Target, a putative pterin-4-alpha-carbinolamine dehydratase from Polynucleobacter: MQPLITNTQRDHLSVDCPDWKLMSSRDALQKTFVFKNFQEAFSCMSEIAVIAEELNHHPEWFNVWNRLDITLSTHDSDGLTLKDIQLAKAIDRICLKKLLEA

Starting nanobody: QVQLVETGGGLVQAGGSLRLSCVASGGTSSYNLAGWFRQAPGKERDFVAGISESGTLIYYQDSVKGRFTISRDNAKNTVYLQMNSLKPEDTAVYYCKAASSTLSKSIPEYHVWGRGTLVTVSS

Computed backbone of the complex, before any changes:
Amino acid sequence: MQPLITNTQRDHLSVDCPDWKLMSSRDALQKTFVFKNFQEAFSCMSEIAVIAEELNHHPEWFNVWNRLDITLSTHDSDGLTLKDIQLAKAIDRICLKKLLEA
Amino acid sequence: QVQLVETGGGLVQAGGSLRLSCVASGGTSSYNLAGWFRQAPGKERDFVAGISESGTLIYYQDSVKGRFTISRDNAKNTVYLQMNSLKPEDTAVYYCKAASSTLSKSIPEYHVWGRGTLVTVSS
Repeated sequence: MQPLITNTQRDHLSVDCPDWKLMSSRDALQKTFVFKNFQEAFSCMSEIAVIAEELNHHPEWFNVWNRLDITLSTHDSDGLTLKDIQLAKAIDRICLKKLLEA
Repeated sequence: QVQLVETGGGLVQAGGSLRLSCVASGGTSSYNLAGWFRQAPGKERDFVAGISESGTLIYYQDSVKGRFTISRDNAKNTVYLQMNSLKPEDTAVYYCKAASSTLSKSIPEYHVWGRGTLVTVSS
């Protein structure tokens, strides 16, 4: 079971995970991305899937057309762990590339 | 309307260095993502490097990691590409791109390309 992030790590989320929002209803981070079209959103999801498998840590996500909502939390720990931060950073880098390529 | 102008291209020997600059004018870019692309003769335009508006997120194409550095100076509306250890395969027209991320904002989505600057690396 992964340990929850510390209060110090929580205080640094705005730097480590820019524009990811803490949810009010659960200990999770959420961010929404908008792409040019469905193909670009799905392509980004496909690249995220590869990294998620490598990290053995997977997002909760919702996609409709060009919109992708991603929620990160560690279910076994019932909250945020460093795996969530690691995945958030990887997602941000992948999506930066995809948004610029669109 | 935002306009992008690249400078710093030229002819350089293999192993040499160049610094490209991309100056933005004519607009406000609070949420501008920026990047460099390149197009070698007979090839499609390829992504090289990207940087978020704040500079906290950076991505490099694998072939340039460790040799190229992207940076930005928002006070000057300028994005840079420092290219070191240049190889003949880096020969291309280099294009600057700015794009908005509009999801949680009222700013319209846009994508803007520069006119390009030629980099020739001789062996």

The site centres on the target's last helix, where L96, L99 and L100 lie among the charged D92, R93, K97 and E101, just before the terminal A102. Nearby are the target's strand residue V34, loop residues F35 and K36, and a patch at V15 and P18. The nanobody starts out meeting this surface with all three CDRs and with framework residues F37 and F47. Numbering is sequential along each chain, and every mutation is in the binder. All structures and changes in binding here are predictions, not measurements.

The first step, A34->V + L57->T, is predicted to bind better than the start. In CDR2, L57 rested against target D92 alone, while the smaller, polar threonine also reaches R93 and L96, which may suit this partly charged end of the helix. Binder position 34, in CDR1, only grazes target L100 either way, and binder F37 loses its contact with that leucine. Neither mutation can be credited alone, and both enter the running best.

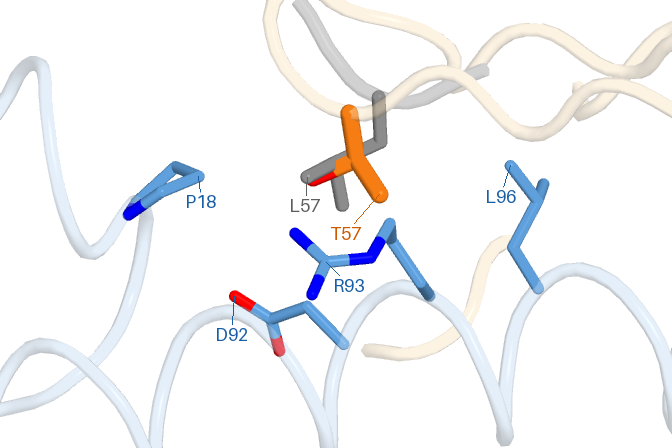
L57->T beside target D92, R93 and L96, with the old side chain gray, the new one orange and target residues blue. Throughout, dashed lines are the polar contacts of just the one model drawn; the text follows the consensus of the predictions, so the two can differ.

L103->Y, in CDR3, gives a better predicted binder. In the running best, the leucine only brushes target K31 and T32. The tyrosine lies against target V34, F35 and K36, and its backbone hydrogen-bonds to that of V34. The broad ring probably helps seat the loop along the strand, giving a foothold away from the helix. Y103 is carried forward.

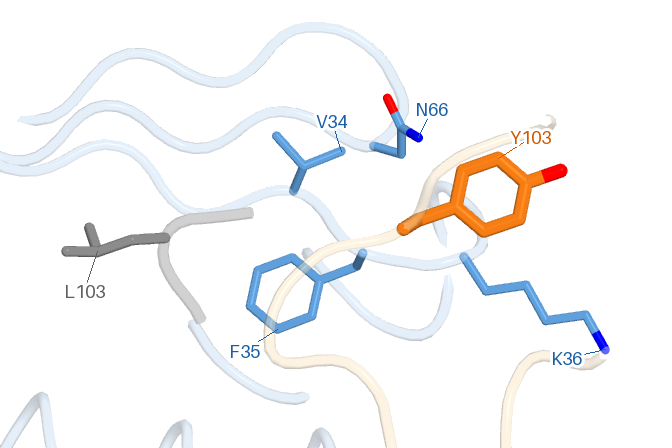
L103->Y with target V34, F35 and K36, the old binder overlaid on the new pose.

N32->D leaves predicted binding about the same. Neither residue at this CDR1 position keeps a steady contact with the target, so the new charge has no evident partner. N32 stays.

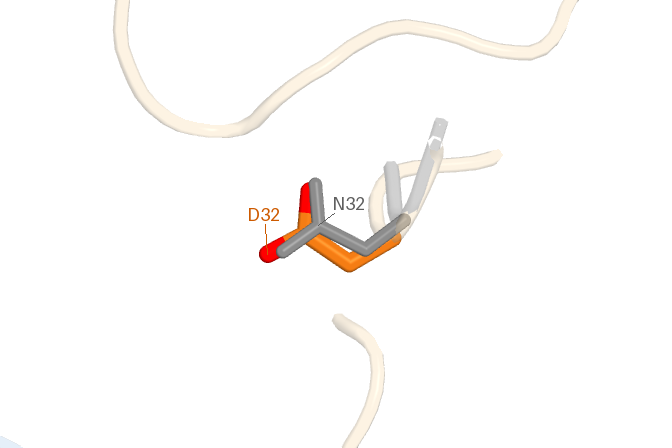
N32->D, with no target residue near enough to draw.

With E109->I in CDR3, the prediction again hardly moves. The glutamate has no lasting contact and the isoleucine just reaches target K36, apparently too lightly to matter. The running best is unchanged.

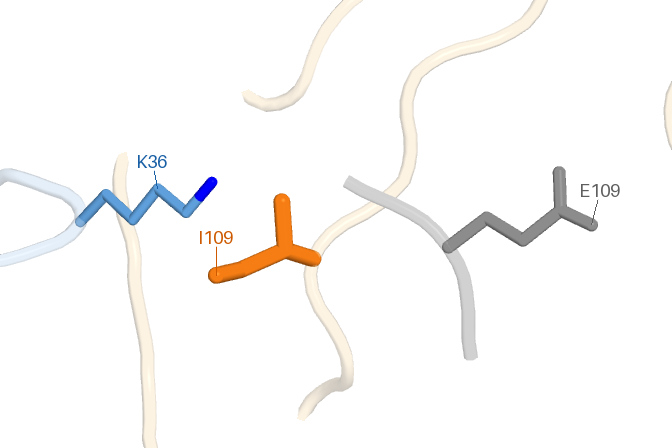
E109->I near target K36, the old binder overlaid on the new pose.

L33->T + K97->T is predicted to bind far worse. Binder L33, in CDR1, sits against target L96, L99 and L100, and binder K97, in CDR3, lies on L100 while hydrogen-bonding to the backbone of target L100 and A102. The variant cannot be placed reliably on the target. Threonine plausibly offers too little hydrophobic surface at one position and too little reach at the other, though their shares cannot be separated. Both mutations are dropped.

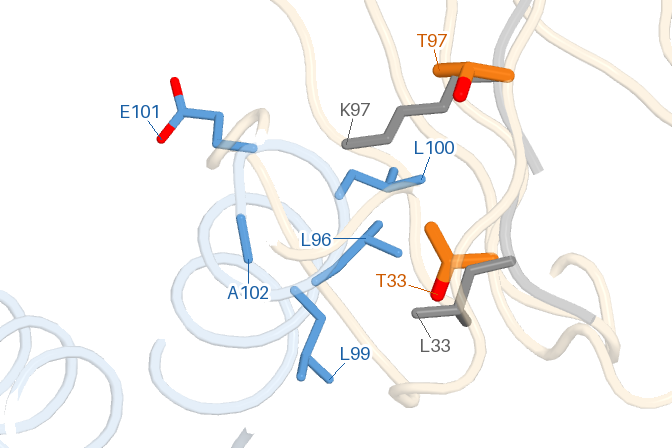
L33->T + K97->T overlaid on the earlier pose, with target L96, L99, L100 and A102.

L33->F + T57->E is a much poorer predicted binder, also without a dependable pose. A rigid ring may not fit where binder L33 meets the three target leucines. Glutamate would bring a negative charge to where binder T57 touches target D92, R93 and L96, risking repulsion from the aspartate. Either could be responsible, and neither is kept.

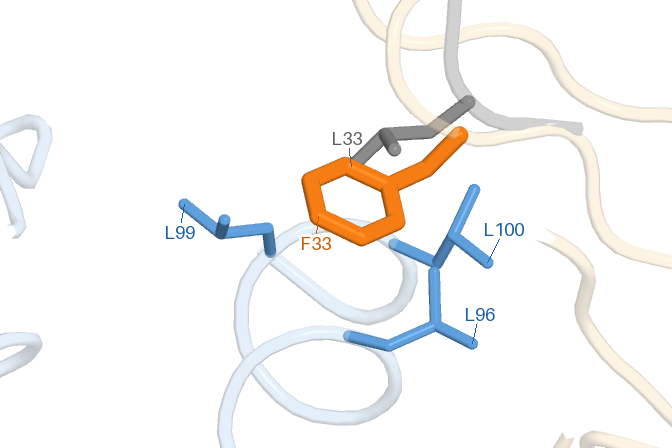
L33->F overlaid on the earlier pose, with target L96, L99 and L100.

V34->R + S100->P is predicted to bind better. The direct contacts say little about why: binder position 34 still skims target L100, and binder position 100, in CDR3, still skims target L99. Elsewhere, binder H111 gains a contact with target A102. Proline restricts the backbone and may hold CDR3 in a useful shape, but this step does not isolate it. Both mutations join the running best.

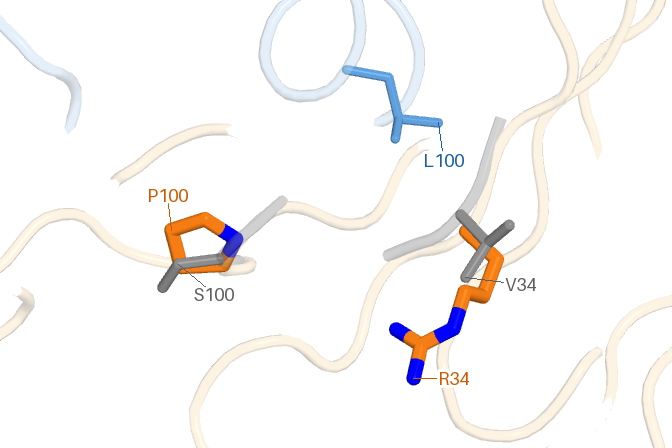
V34->R + S100->P near target L100.

The step K97->Y yields a far poorer predicted binder. Like the binder's lysine, the tyrosine lies on target L100 and hydrogen-bonds to its backbone, and binder Y59 even gains a hydrogen bond to target K97. The contacts therefore do not explain the loss. One possibility is charge: a helix's C-terminal end presents free carbonyls that favor a positive group, which both tyrosine and the earlier threonine lack. The lysine stays.

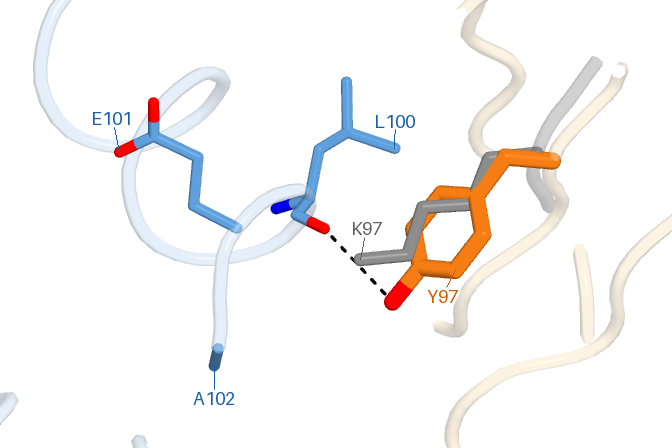
Binder K97->Y beside target L100, E101 and A102.

R34->V + I107->L is predicted to bind about as well as the running best. Binder position 34 keeps its faint touch on target L100, and CDR3 position 107 has no steady contact with either side chain. Undoing the arginine at no clear cost hints that P100 contributed more to their joint gain, although the second mutation clouds the comparison. R34 and I107 remain.

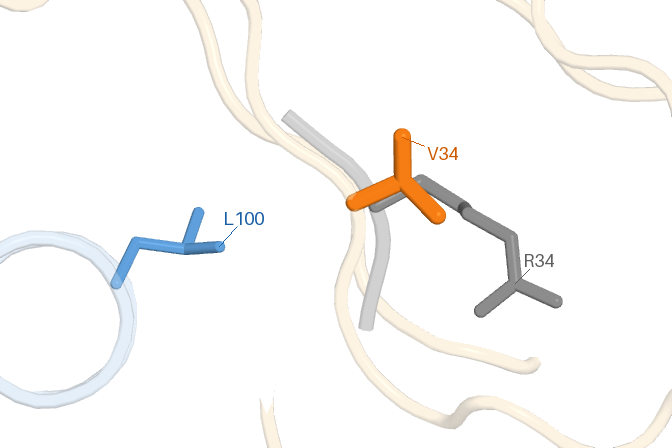
Binder R34->V near target L100.

H111->G makes little predicted difference. This CDR3 histidine rests on target A102 and hydrogen-bonds to its backbone, and glycine does neither. However, binder Y110 now meets A102 and binder A99 meets target L100, so neighbours may make up the loss. H111 is retained, though it looks dispensable.

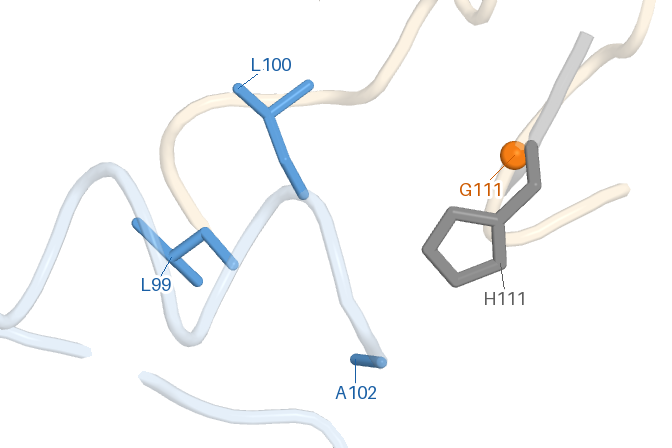
H111->G with target L99, L100 and A102.

For S52->N + E109->I, predicted binding is essentially level. In CDR2, serine grazes target L96, and asparagine adds only a glancing contact with target P18. Binder position 109 has no stable contact before or after. Neither mutation is adopted.

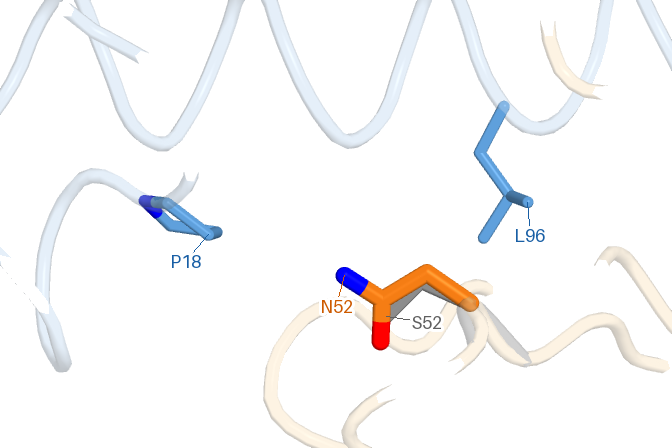
S52->N near target P18 and L96.

S52->N alone is likewise predicted to bind about the same. The same light contacts with target P18 and L96 appear, and these nonpolar side chains give an amide little to bond with. It thus seems unlikely that the preceding pair hid two opposing effects. S52 stays.

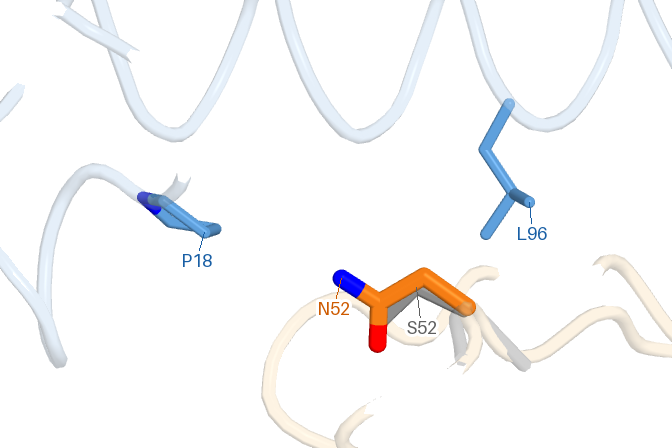
The single mutation S52->N with target P18 and L96.

Y59->M, in CDR2, is neither a better nor a poorer predicted binder. Tyrosine lies against target K97, and the flexible methionine spans both R93 and K97. Binder F37 picks up target E101 and binder A99 picks up target L100, while binder F47 loses L100. This looks like an even exchange, with either residue able to cover the target lysine's nonpolar stem. Y59 is kept.

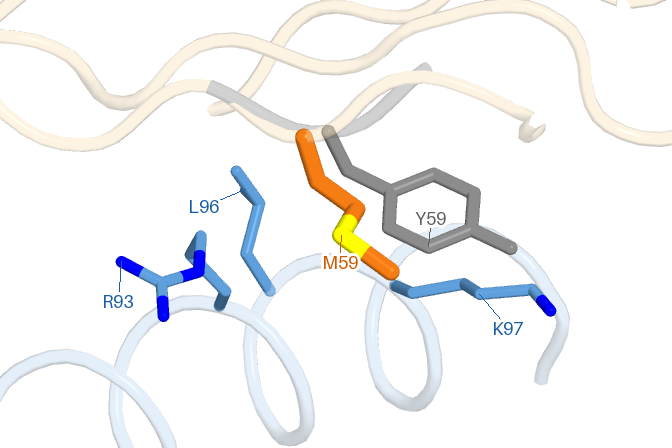
Y59->M beside target R93, L96 and K97.

T56->L + Y103->G comes out about even in predicted binding. Glycine gives up the tyrosine's backbone hydrogen bond and its packing on target V34, F35 and K36, leaving a faint touch on V34. In CDR2, leucine settles onto target V15 and P18, which threonine only brushed, and binder A99 meets target L100. The new hydrophobic contact may offset the lost ring, but L56 is not tested alone. The running best stands.

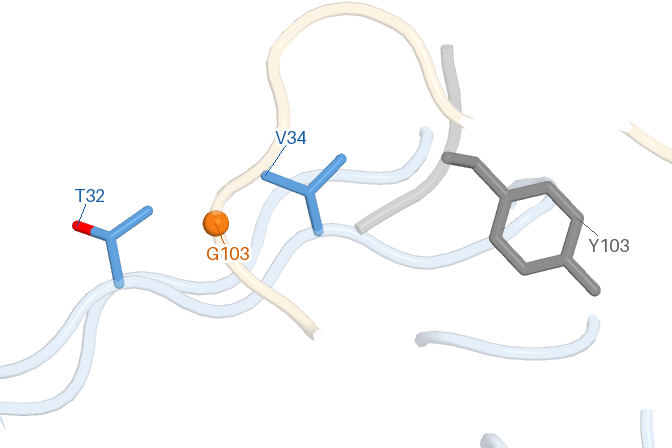
Y103->G near target T32 and V34, the old binder overlaid on the new pose.

T102->M brings no clear change in predicted binding. The longer CDR3 side chain turns a slight contact with target V34 into real packing, and binder A99 again reaches target L100. Extra cover may add little where binder Y103 already lies on that valine. T102 remains.

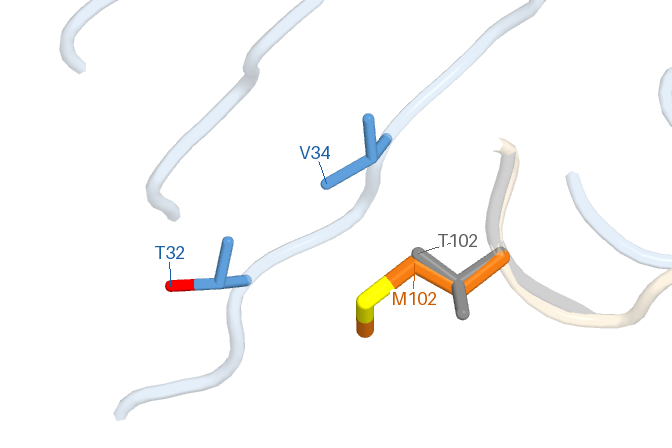
T102->M beside target T32 and V34.

T56->S is a comparable predicted binder. Both small hydroxyl residues sit at the fringe of target V15 and P18, so the threonine's methyl group seems to contribute little. The mutation is not carried forward.

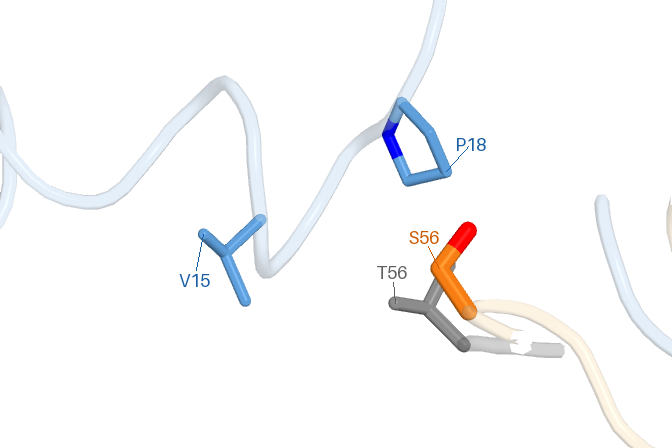
T56->S near target V15 and P18.

T56->N + Y103->N is predicted to bind worse. Binder N103 holds no steady contact, forfeiting the hydrogen bond and packing along the target strand. Binder N56 merely grazes target S14, V15 and P18, though binder A99 gains target L100. A reasonable reading is that losing the tyrosine costs something, and that a polar residue at 56 cannot repay it as leucine may have done. Both are discarded.

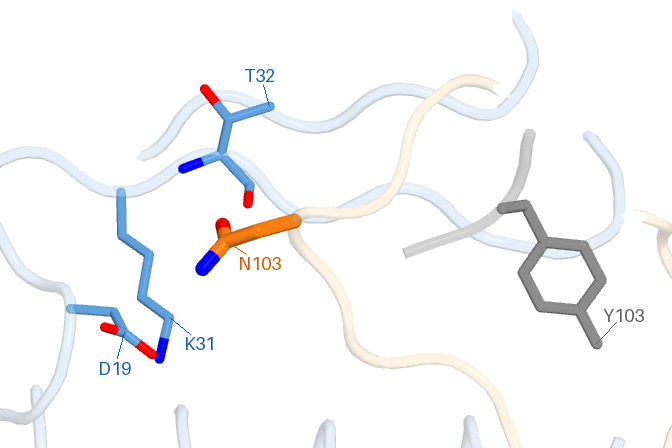
Y103->N with target D19, K31 and T32, the old binder overlaid on the new pose.

G50->R, in CDR2, is predicted to bind far worse. The glycine lies just within reach of target L96 and L100, and with arginine no convincing pose is found. A long, charged side chain probably has no room against these leucines. G50 stays.

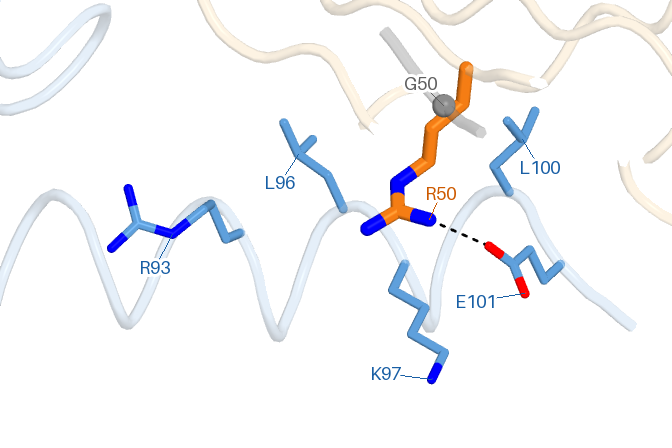
G50->R with target R93, L96, K97, L100 and E101.

R34->K + G50->I is a much poorer predicted binder. Isoleucine does pack against target L96 and L100, and binder F37 and A99 gain target E101 and L100 respectively, but binder F47 loses both L100 and E101. Binder K34 grazes L100 just as arginine did. Given the result for G50->R, bulk at position 50 is the likelier cause, perhaps wedging the helix away from F47, although the lysine is not tested alone. Neither is kept.

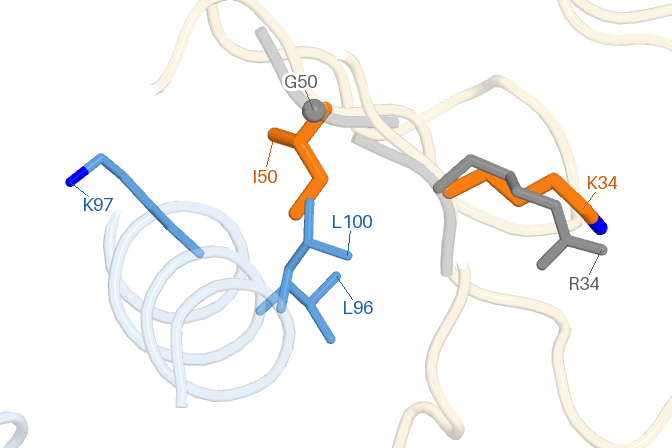
R34->K + G50->I with target L96, K97 and L100.

The best design overall comes from the V34->R + S100->P step. Relative to the start it carries A34->R + L57->T + S100->P + L103->Y, and it is predicted to bind far better, with a confidently modelled interface.

Final nanobody: QVQLVETGGGLVQAGGSLRLSCVASGGTSSYNLRGWFRQAPGKERDFVAGISESGTTIYYQDSVKGRFTISRDNAKNTVYLQMNSLKPEDTAVYYCKAAPSTYSKSIPEYHVWGRGTLVTVSS

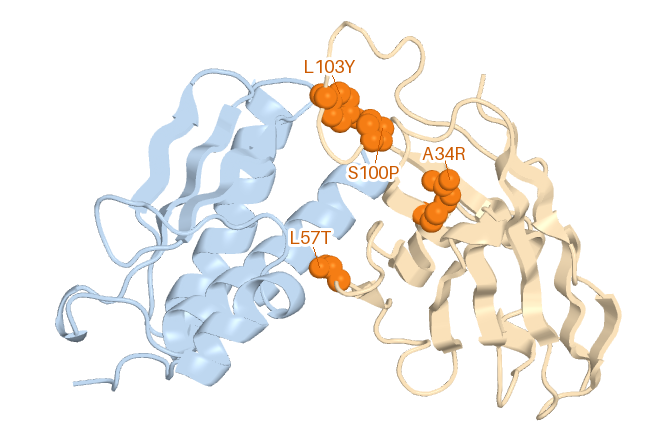
The final complex, with the target pale blue, the binder pale orange and side chains that differ from the start as orange spheres.

The predictions favor a binder that fits closely around target L96, L99 and L100. That means leucine at binder 33, F47 against target K97, L100 and E101, and glycine at binder 50, where both larger residues tried accompany large losses. Binder 97 favors lysine at the end of the helix, and an aromatic replacement fares badly even with similar contacts. Threonine at binder 57 appears to suit target D92, R93 and L96, while tyrosine or methionine at binder 59 serves to cover target K97.

Away from the helix, the predictions favor tyrosine at binder 103, lying along target V34, F35 and K36 with a backbone hydrogen bond. Proline at binder 100 is worth keeping, and a hydrophobic residue at binder 56 is an unproven lead toward target V15 and P18. The substitutions tried at binder 32, 52, 102, 107, 109 and 111 offer little. The changes to avoid are bulk at 50, replacing K97, and, less certainly, resizing L33, placing an acid at 57, or removing Y103 with nothing to compensate.